# Minibinder design against Bacteriovorax stolpii ferredoxin

The target is ferredoxin from Bacteriovorax stolpii.

Target sequence: MKECIDNCLNCFRVCEEAVSRAIESSNINTEHVKLLQACATICMTSAEFMMIESNYHYDTCGLCAKICRACAKDCENGSEAWMQECYEACTKCAYSCEGMSKMGH

Starting binder: SKRLEETRKERLQIAIKYRAEGFEKRGNIYEIAKKALESAGQDDYAKEVNEKWSKKEIREYLLNAIEKLSVEDLFYIASFLRSEINKLI

In silico complex, binder last:
């Protein structure tokens, strides 16, 4: 659980930074920014649910993993350092959240 | 718990930091910082924001001010900045 919390908190920070970088562009990719915002929100929510030991943290981790996988896919071919960091953080978070979600069965 | 409250403050401060950096780069940080502080009822801090400061100085003032604010105030500031980002997309 501690590792999954730490991965979610790091992924939150990375996605907030990614939004900041994405809106610097003259041509903003709306769907990408919306996905990054959703990812940051669910990562923060998932971390809090795990910290309070909510029985619903299995469900939020399941959603977090799905969104992190989608977010990583959007970042995987990026050449910028912030996109590579986003890919790595979202992939790691998705993996740990998938494991956490499966414990709820 | 103590860790949860510390984490909430840190996350809100992180969100404010990066959202403010986005607006610094876009060139409208003066109005955004002022309105963000007003959204939390921090009118005294908002009045201190000086239009003649550099964009970086304005952003740093905002980040220093939020170190002293409650979790509730930070929530309003972060929410205001999110709303302003949403206008761009």
């Amino acid at each position: 659980m501690k590792e999954c919390i730490d991965n979610c908190l790091n992924c939150f920070r990375v996605c907030e930074e990614a939004v900041s970088r994405a809106i610097e562009s003259s041509n903003i990719n709306t769907e990408h920014v919306k996905l990054l915002q959703a990812c940051a929100t669910i990562c923060m929510t998932s971390a809090e649910f795990m910290m309070i030991e909510s029985n619903y943290h299995y469900d939020t981790c399941g959603l977090c993993a799905k969104i992190c996988r989608a977010c990583a896919k959007d970042c995987e071919n990026g050449s910028e350092a912030w996109m590579q960091e986003c890919y790595e953080a979202c992939t790691k978070c998705a993996y740990s959240c998938e494991g956490m979600s499966k414990m709820g069965h | 718990s103590k860790r949860l409250e510390e984490t909430r403050k840190e996350r809100l401060q992180i969100a404010i930091k990066y959202r403010a950096e986005g607006f610094e780069k876009r060139g409208n940080i003066y109005e955004i910082a002022k309105k963000a502080l007003e959204s939390a009822g921090q009118d005294d801090y908002a009045k201190e924001v000086n239009e003649k400061w550099s964009k970086k100085e304005i952003r740093e003032y905002l980040l220093n001010a939020i170190e002293k604010l409650s979790v509730e105030d930070l929530f309003y500031i972060a929410s205001f900045l999110r709303s302003e980002i949403n206008k761009l997309i």

All structures and binding outcomes here come from prediction rather than measurement.

## 1. R3L and R8Q

With R3L and R8Q, the binder is predicted to hold the target less firmly. Binder R8 forms a salt bridge with target E48, which the neutral Q8 only grazes, while position 3 has no steady contact before or after. The lost charge pair is the likelier cause, though the changes are not separated. The starting binder remains the working design.

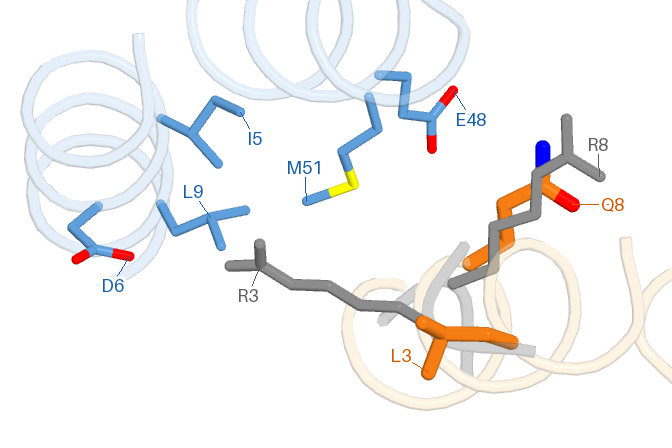
R8Q and R3L with target D6, L9, E48 and M51, showing old side chains in gray, new ones in orange and target residues in blue. Throughout, dashed lines are the polar contacts of just the one model drawn; the text counts only contacts that most of the models share.

## 2. D44G

Where D44G is made, predicted affinity is about the same. Neither aspartate nor glycine at this site in binder helix 3 makes lasting contact with the target, which may explain the indifference. D44 stays.

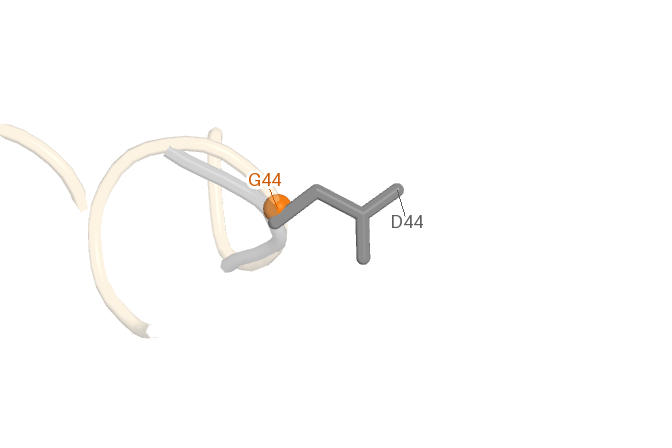
D44G, with no target residue near enough to draw.

## 3. R8W

Edited by R8W, the binder is expected to bind less strongly. Tryptophan gives up the salt bridge to target E48 and finds no steady contact in return. Together with trial 1, this suggests that the site rewards positive charge and that bulk is no substitute. R8 stays.

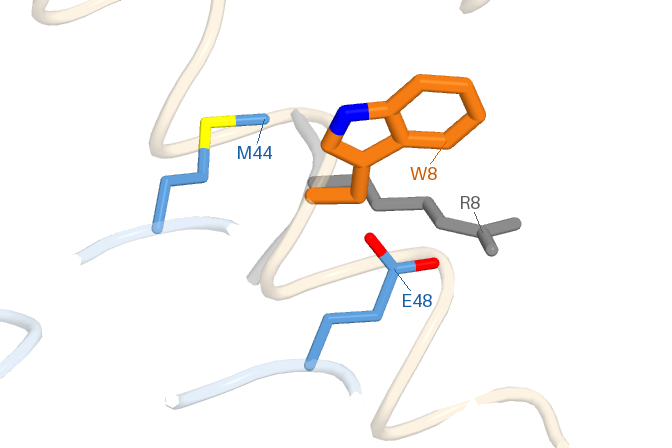
R8W with target M44 and E48.

## 4. K25T and I89T

In the K25T and I89T variant, the modelled interaction is weakened. Binder T25 still rests against target E24. At the binder's C-terminus, T89 stays against target T30 and V33, but the backbone hydrogen bond to T30 disappears. A smaller, more polar residue may suit that patch poorly, though either change could be responsible. Neither is kept.

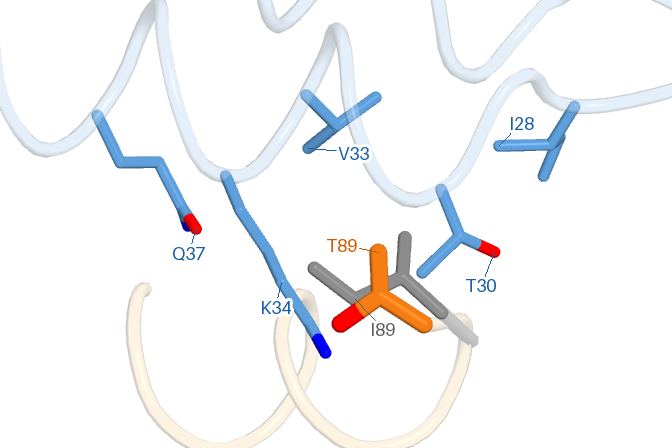
I89T with target T30, V33 and K34.

## 5. T7V and I89V

The T7V and I89V mutant should bind more avidly than the working design, according to the prediction. Binder V7 meets target L9 and M51 as threonine does, but offers these hydrophobic neighbours a methyl in place of a hydroxyl, plausibly a better match. Binder V89 lacks the backbone hydrogen bond to target T30, yet touches K34 as well as T30 and V33. Both changes enter the working design.

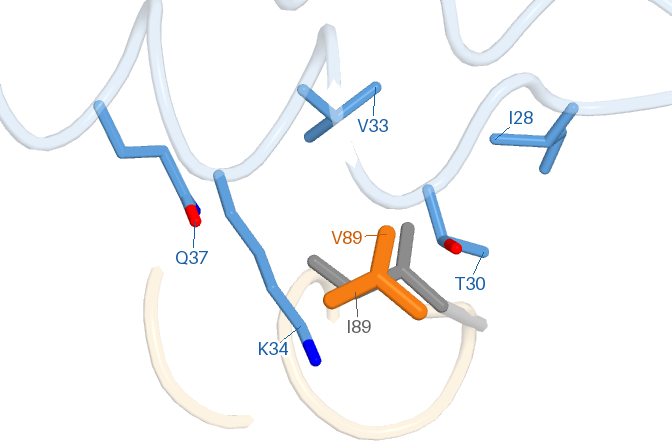
I89V with target T30, V33 and K34.

## 6. V89I

In the V89I variant, predicted recognition of the target is about equal to that of the working design. The restored isoleucine contacts target T30 and V33 but not K34. Since the two aliphatic residues perform alike, the gain in trial 5 probably comes from T7V. V89 stays.

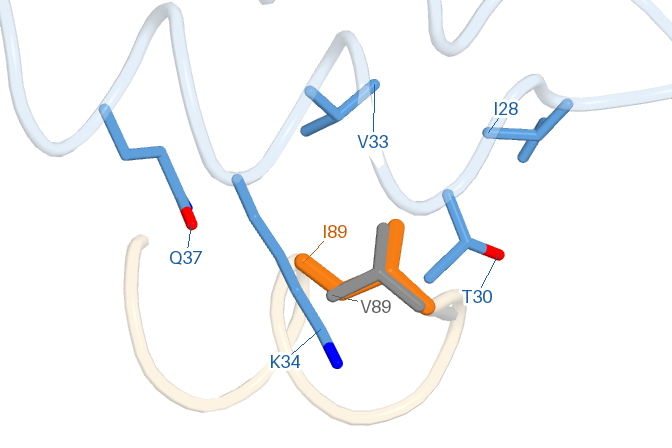
V89I with target T30, V33 and K34.

## 7. Y18E and V89I

With Y18E and V89I, the binder is predicted to hold the target far less firmly. Binder Y18 lies across target R13, E16 and E17. Glutamate keeps the backbone hydrogen bond to target S20, but loses R13 and puts a negative charge beside E17. V89I alone is about neutral, so Y18E is the probable cause, through repulsion and the loss of aromatic packing. Both changes are dropped.

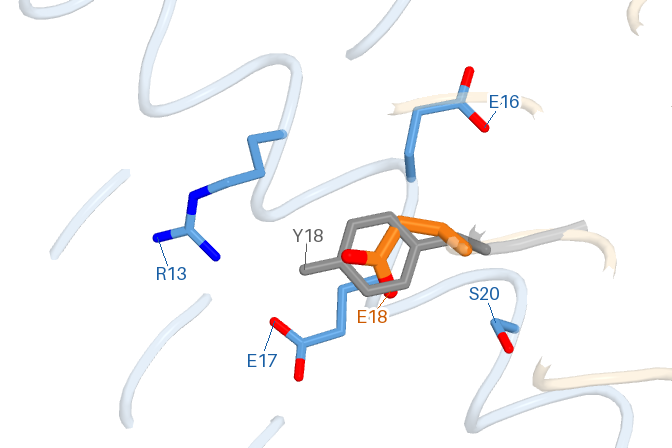
Y18E with target R13, E16, E17 and S20.

## 8. V89E

Where V89E is made, computed affinity falls sharply. Valine sits against target T30, V33 and K34, whereas glutamate only brushes I28 and T30. A carboxylate is costly to remove from water and probably cannot settle on the surface that valine and isoleucine cover, even with a lysine nearby. V89 stays.

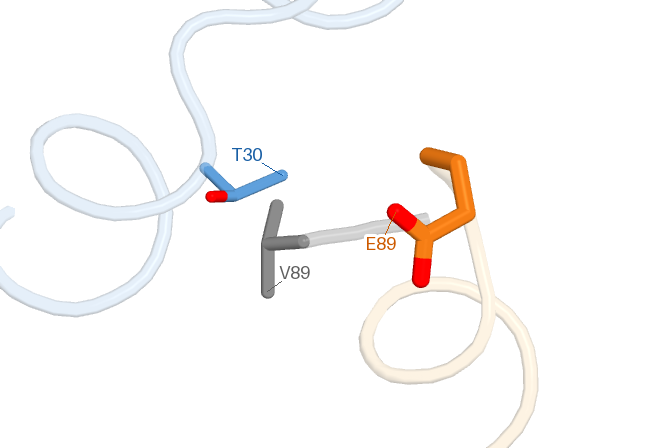
V89E with target T30, the old binder overlaid on the new pose.

## 9. I85M

Edited by I85M, the binder is expected to bind much less strongly. In binder helix 5, both side chains contact target V19 and I23, although nearby binder V89 loses target K34, and a salt bridge between binder R3 and target D6 also goes. The contacts at position 85 do not explain so large a drop; perhaps branched isoleucine fits more snugly than flexible methionine. I85 stays.

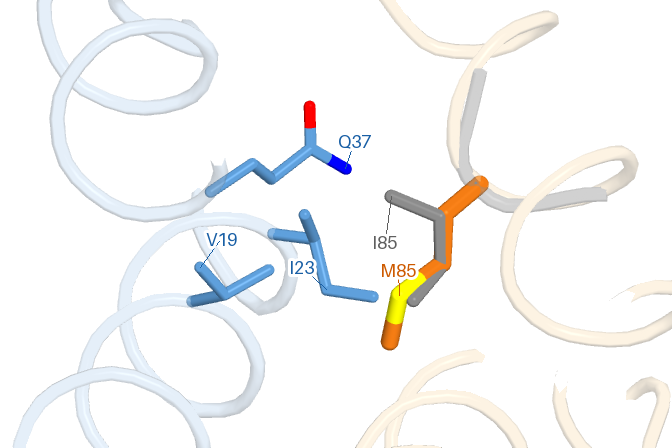
I85M with target V19, I23 and Q37.

## 10. R11Q

In the R11Q variant, the modelled interaction is strengthened. Binder R11 lies against target F12 and M44 and pairs with E48. Glutamine surrenders that salt bridge, keeps F12 and M44 and adds L9, while binder A15 comes into contact with target E16. A shorter, neutral side chain may sit more comfortably on this hydrophobic patch, with binder R8 still available to pair with E48. R11Q is carried forward.

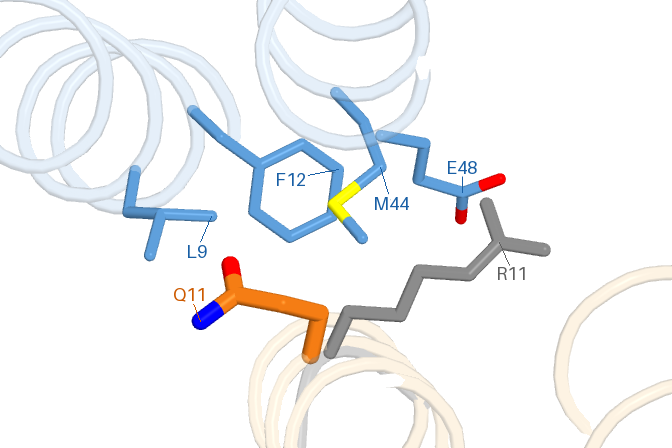
R11Q with target L9, F12, M44 and E48.

## 11. F23L

The F23L mutant is predicted to bind more avidly than the working design. Binder F23 has no steady target contact and L23 merely grazes target I23, so direct packing explains little. Elsewhere, binder A15 gains target F12, and binder R26 gains contact with target E24 and a hydrogen bond to the S25 backbone. Binder L88 loosens from target I23 and I28. Leucine may act indirectly by letting helix 1 seat better. F23L is carried forward.

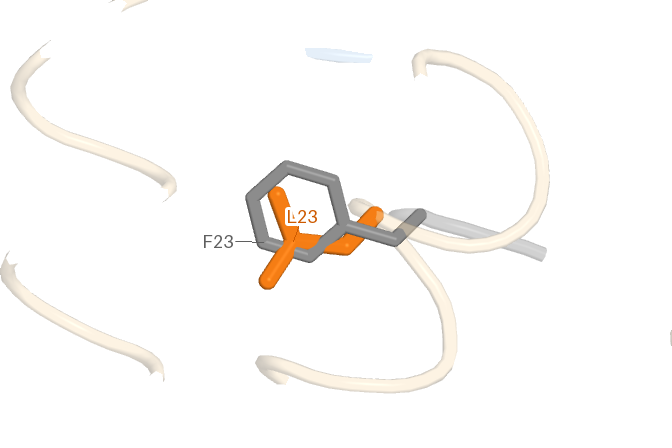
F23L, with no target residue near enough to draw.

## 12. N86Q

In the N86Q variant, computed recognition roughly matches that of the working design. Both amides form a hydrogen bond with target Q37, suggesting that the extra methylene is tolerated. Binder R82 loses its hydrogen bond to target T41 and binder R26 gains packing against target S25, with no clear net effect. N86 stays.

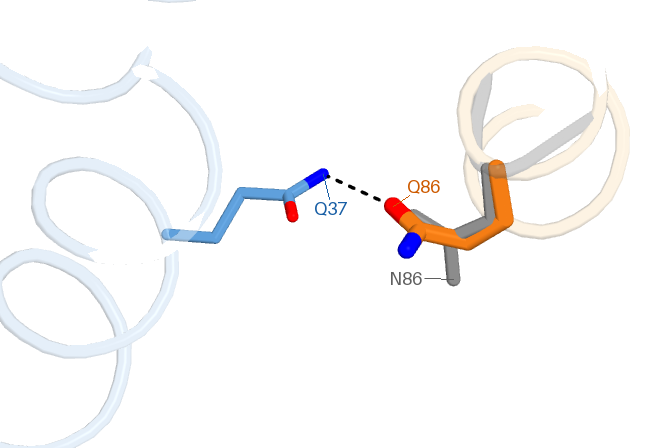
N86Q with target Q37.

## 13. L88F

With L88F, the binder is predicted to hold the target about as firmly. Binder L88 only skims target I23 and I28, and phenylalanine is similarly loose against I28 and T30. The position now appears too peripheral for a larger ring to help. L88 stays.

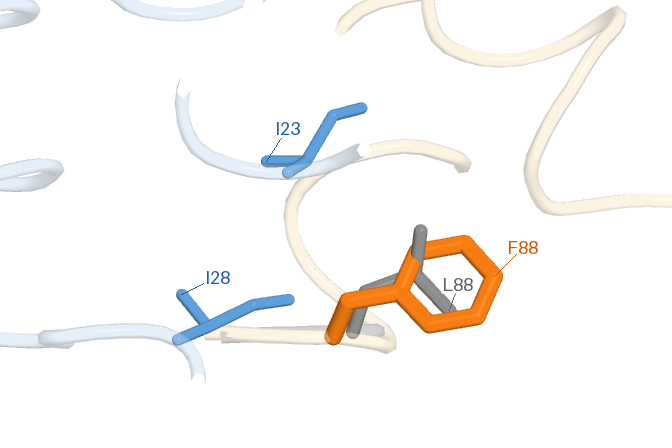
L88F with target I23 and I28.

## 14. Y18R

Where Y18R is made, predicted affinity drops. Arginine retains contact with target E16 and E17 and the backbone hydrogen bond to S20, but forms no salt bridge with either acid. Binder A15 also loses target F12. With both charges faring worse than tyrosine, the flat ring seems more useful here than charge complementarity. Y18 stays.

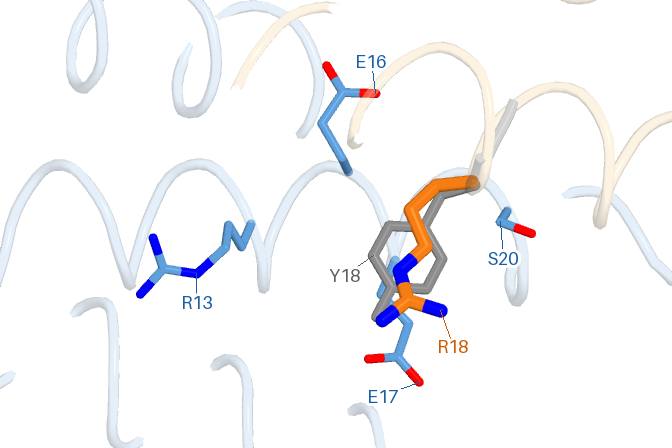
Y18R with target R13, E16, E17 and S20.

## 15. L4P and Q11E

Edited by L4P and Q11E, the binder is expected to bind less strongly. Binder L4 covers target E48 and M51, whereas proline touches I52 instead and may disturb helix 1. Binder E11 keeps its hydrophobic neighbours, but loses glutamine's hydrogen bond to the target L9 backbone and brings a like charge near E48. Either change could account for the loss, and neither is kept.

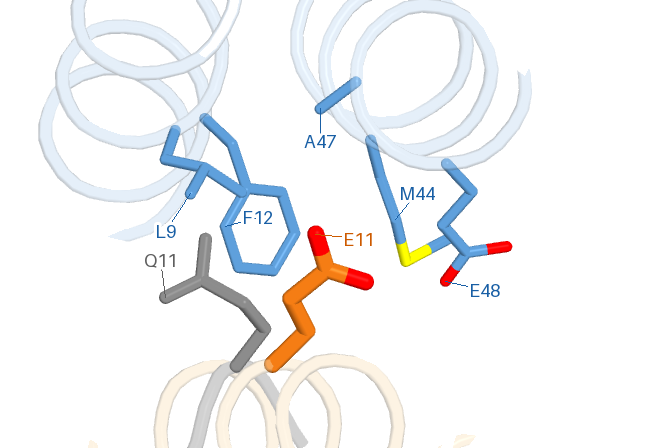
Q11E with target L9, F12, M44 and E48.

## 16. Q11S

In the Q11S variant, the modelled interaction is essentially preserved. Serine still touches target F12 and M44, but loses both the packing and the hydrogen bond with L9. Those contacts therefore look dispensable, and the gain in trial 10 may owe more to removing arginine than to adding glutamine. Q11 stays.

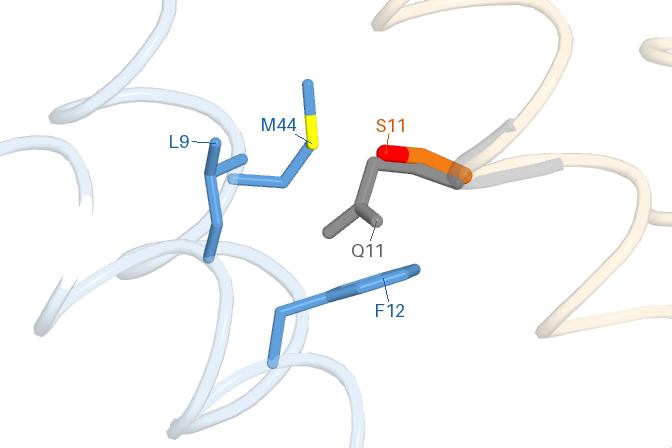
Q11S with target L9, F12 and M44.

## Final design

The best design carries T7V, R11Q, F23L and I89V. It is predicted to bind far better than the starting binder, and its interface is modelled with confidence.

Final binder: SKRLEEVRKEQLQIAIKYRAEGLEKRGNIYEIAKKALESAGQDDYAKEVNEKWSKKEIREYLLNAIEKLSVEDLFYIASFLRSEINKLV

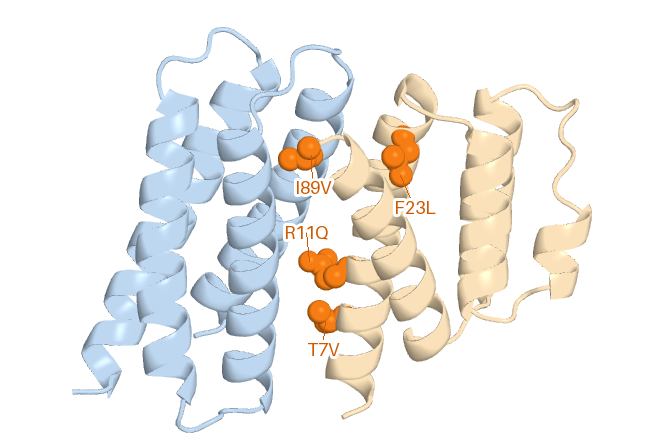
The final complex, with the target in pale blue, the binder in pale orange and side chains that differ from the start as orange spheres.

## What the predictions favor

Binder helices 1 and 5 and the C-terminal residue carry the interface. Along helix 1, the predictions favor hydrophobic valine at position 7 against target L9 and M51, and arginine at 8 to pair with target E48. They prefer a neutral glutamine or serine at 11 over target F12 and M44, and tyrosine at 18 across target E16 and E17. Leucine does better than phenylalanine at 23, probably indirectly. The salt bridge from binder R19 to target E16 and the hydrogen bonds from binder R26 to the target backbone are present, but not tested directly.

At the other end, the predictions favor isoleucine at binder position 85 against target V19 and I23, and valine or isoleucine at 89 against target T30 and V33. Either amide at 86 reaches target Q37.

They argue against a charged residue at binder position 18, glutamate at 89, methionine at 85, arginine at 11 and loss of the positive charge at 8. Proline at 4, glutamate at 11 and threonine at 25 or 89 are also suspect, although each is seen only alongside another change.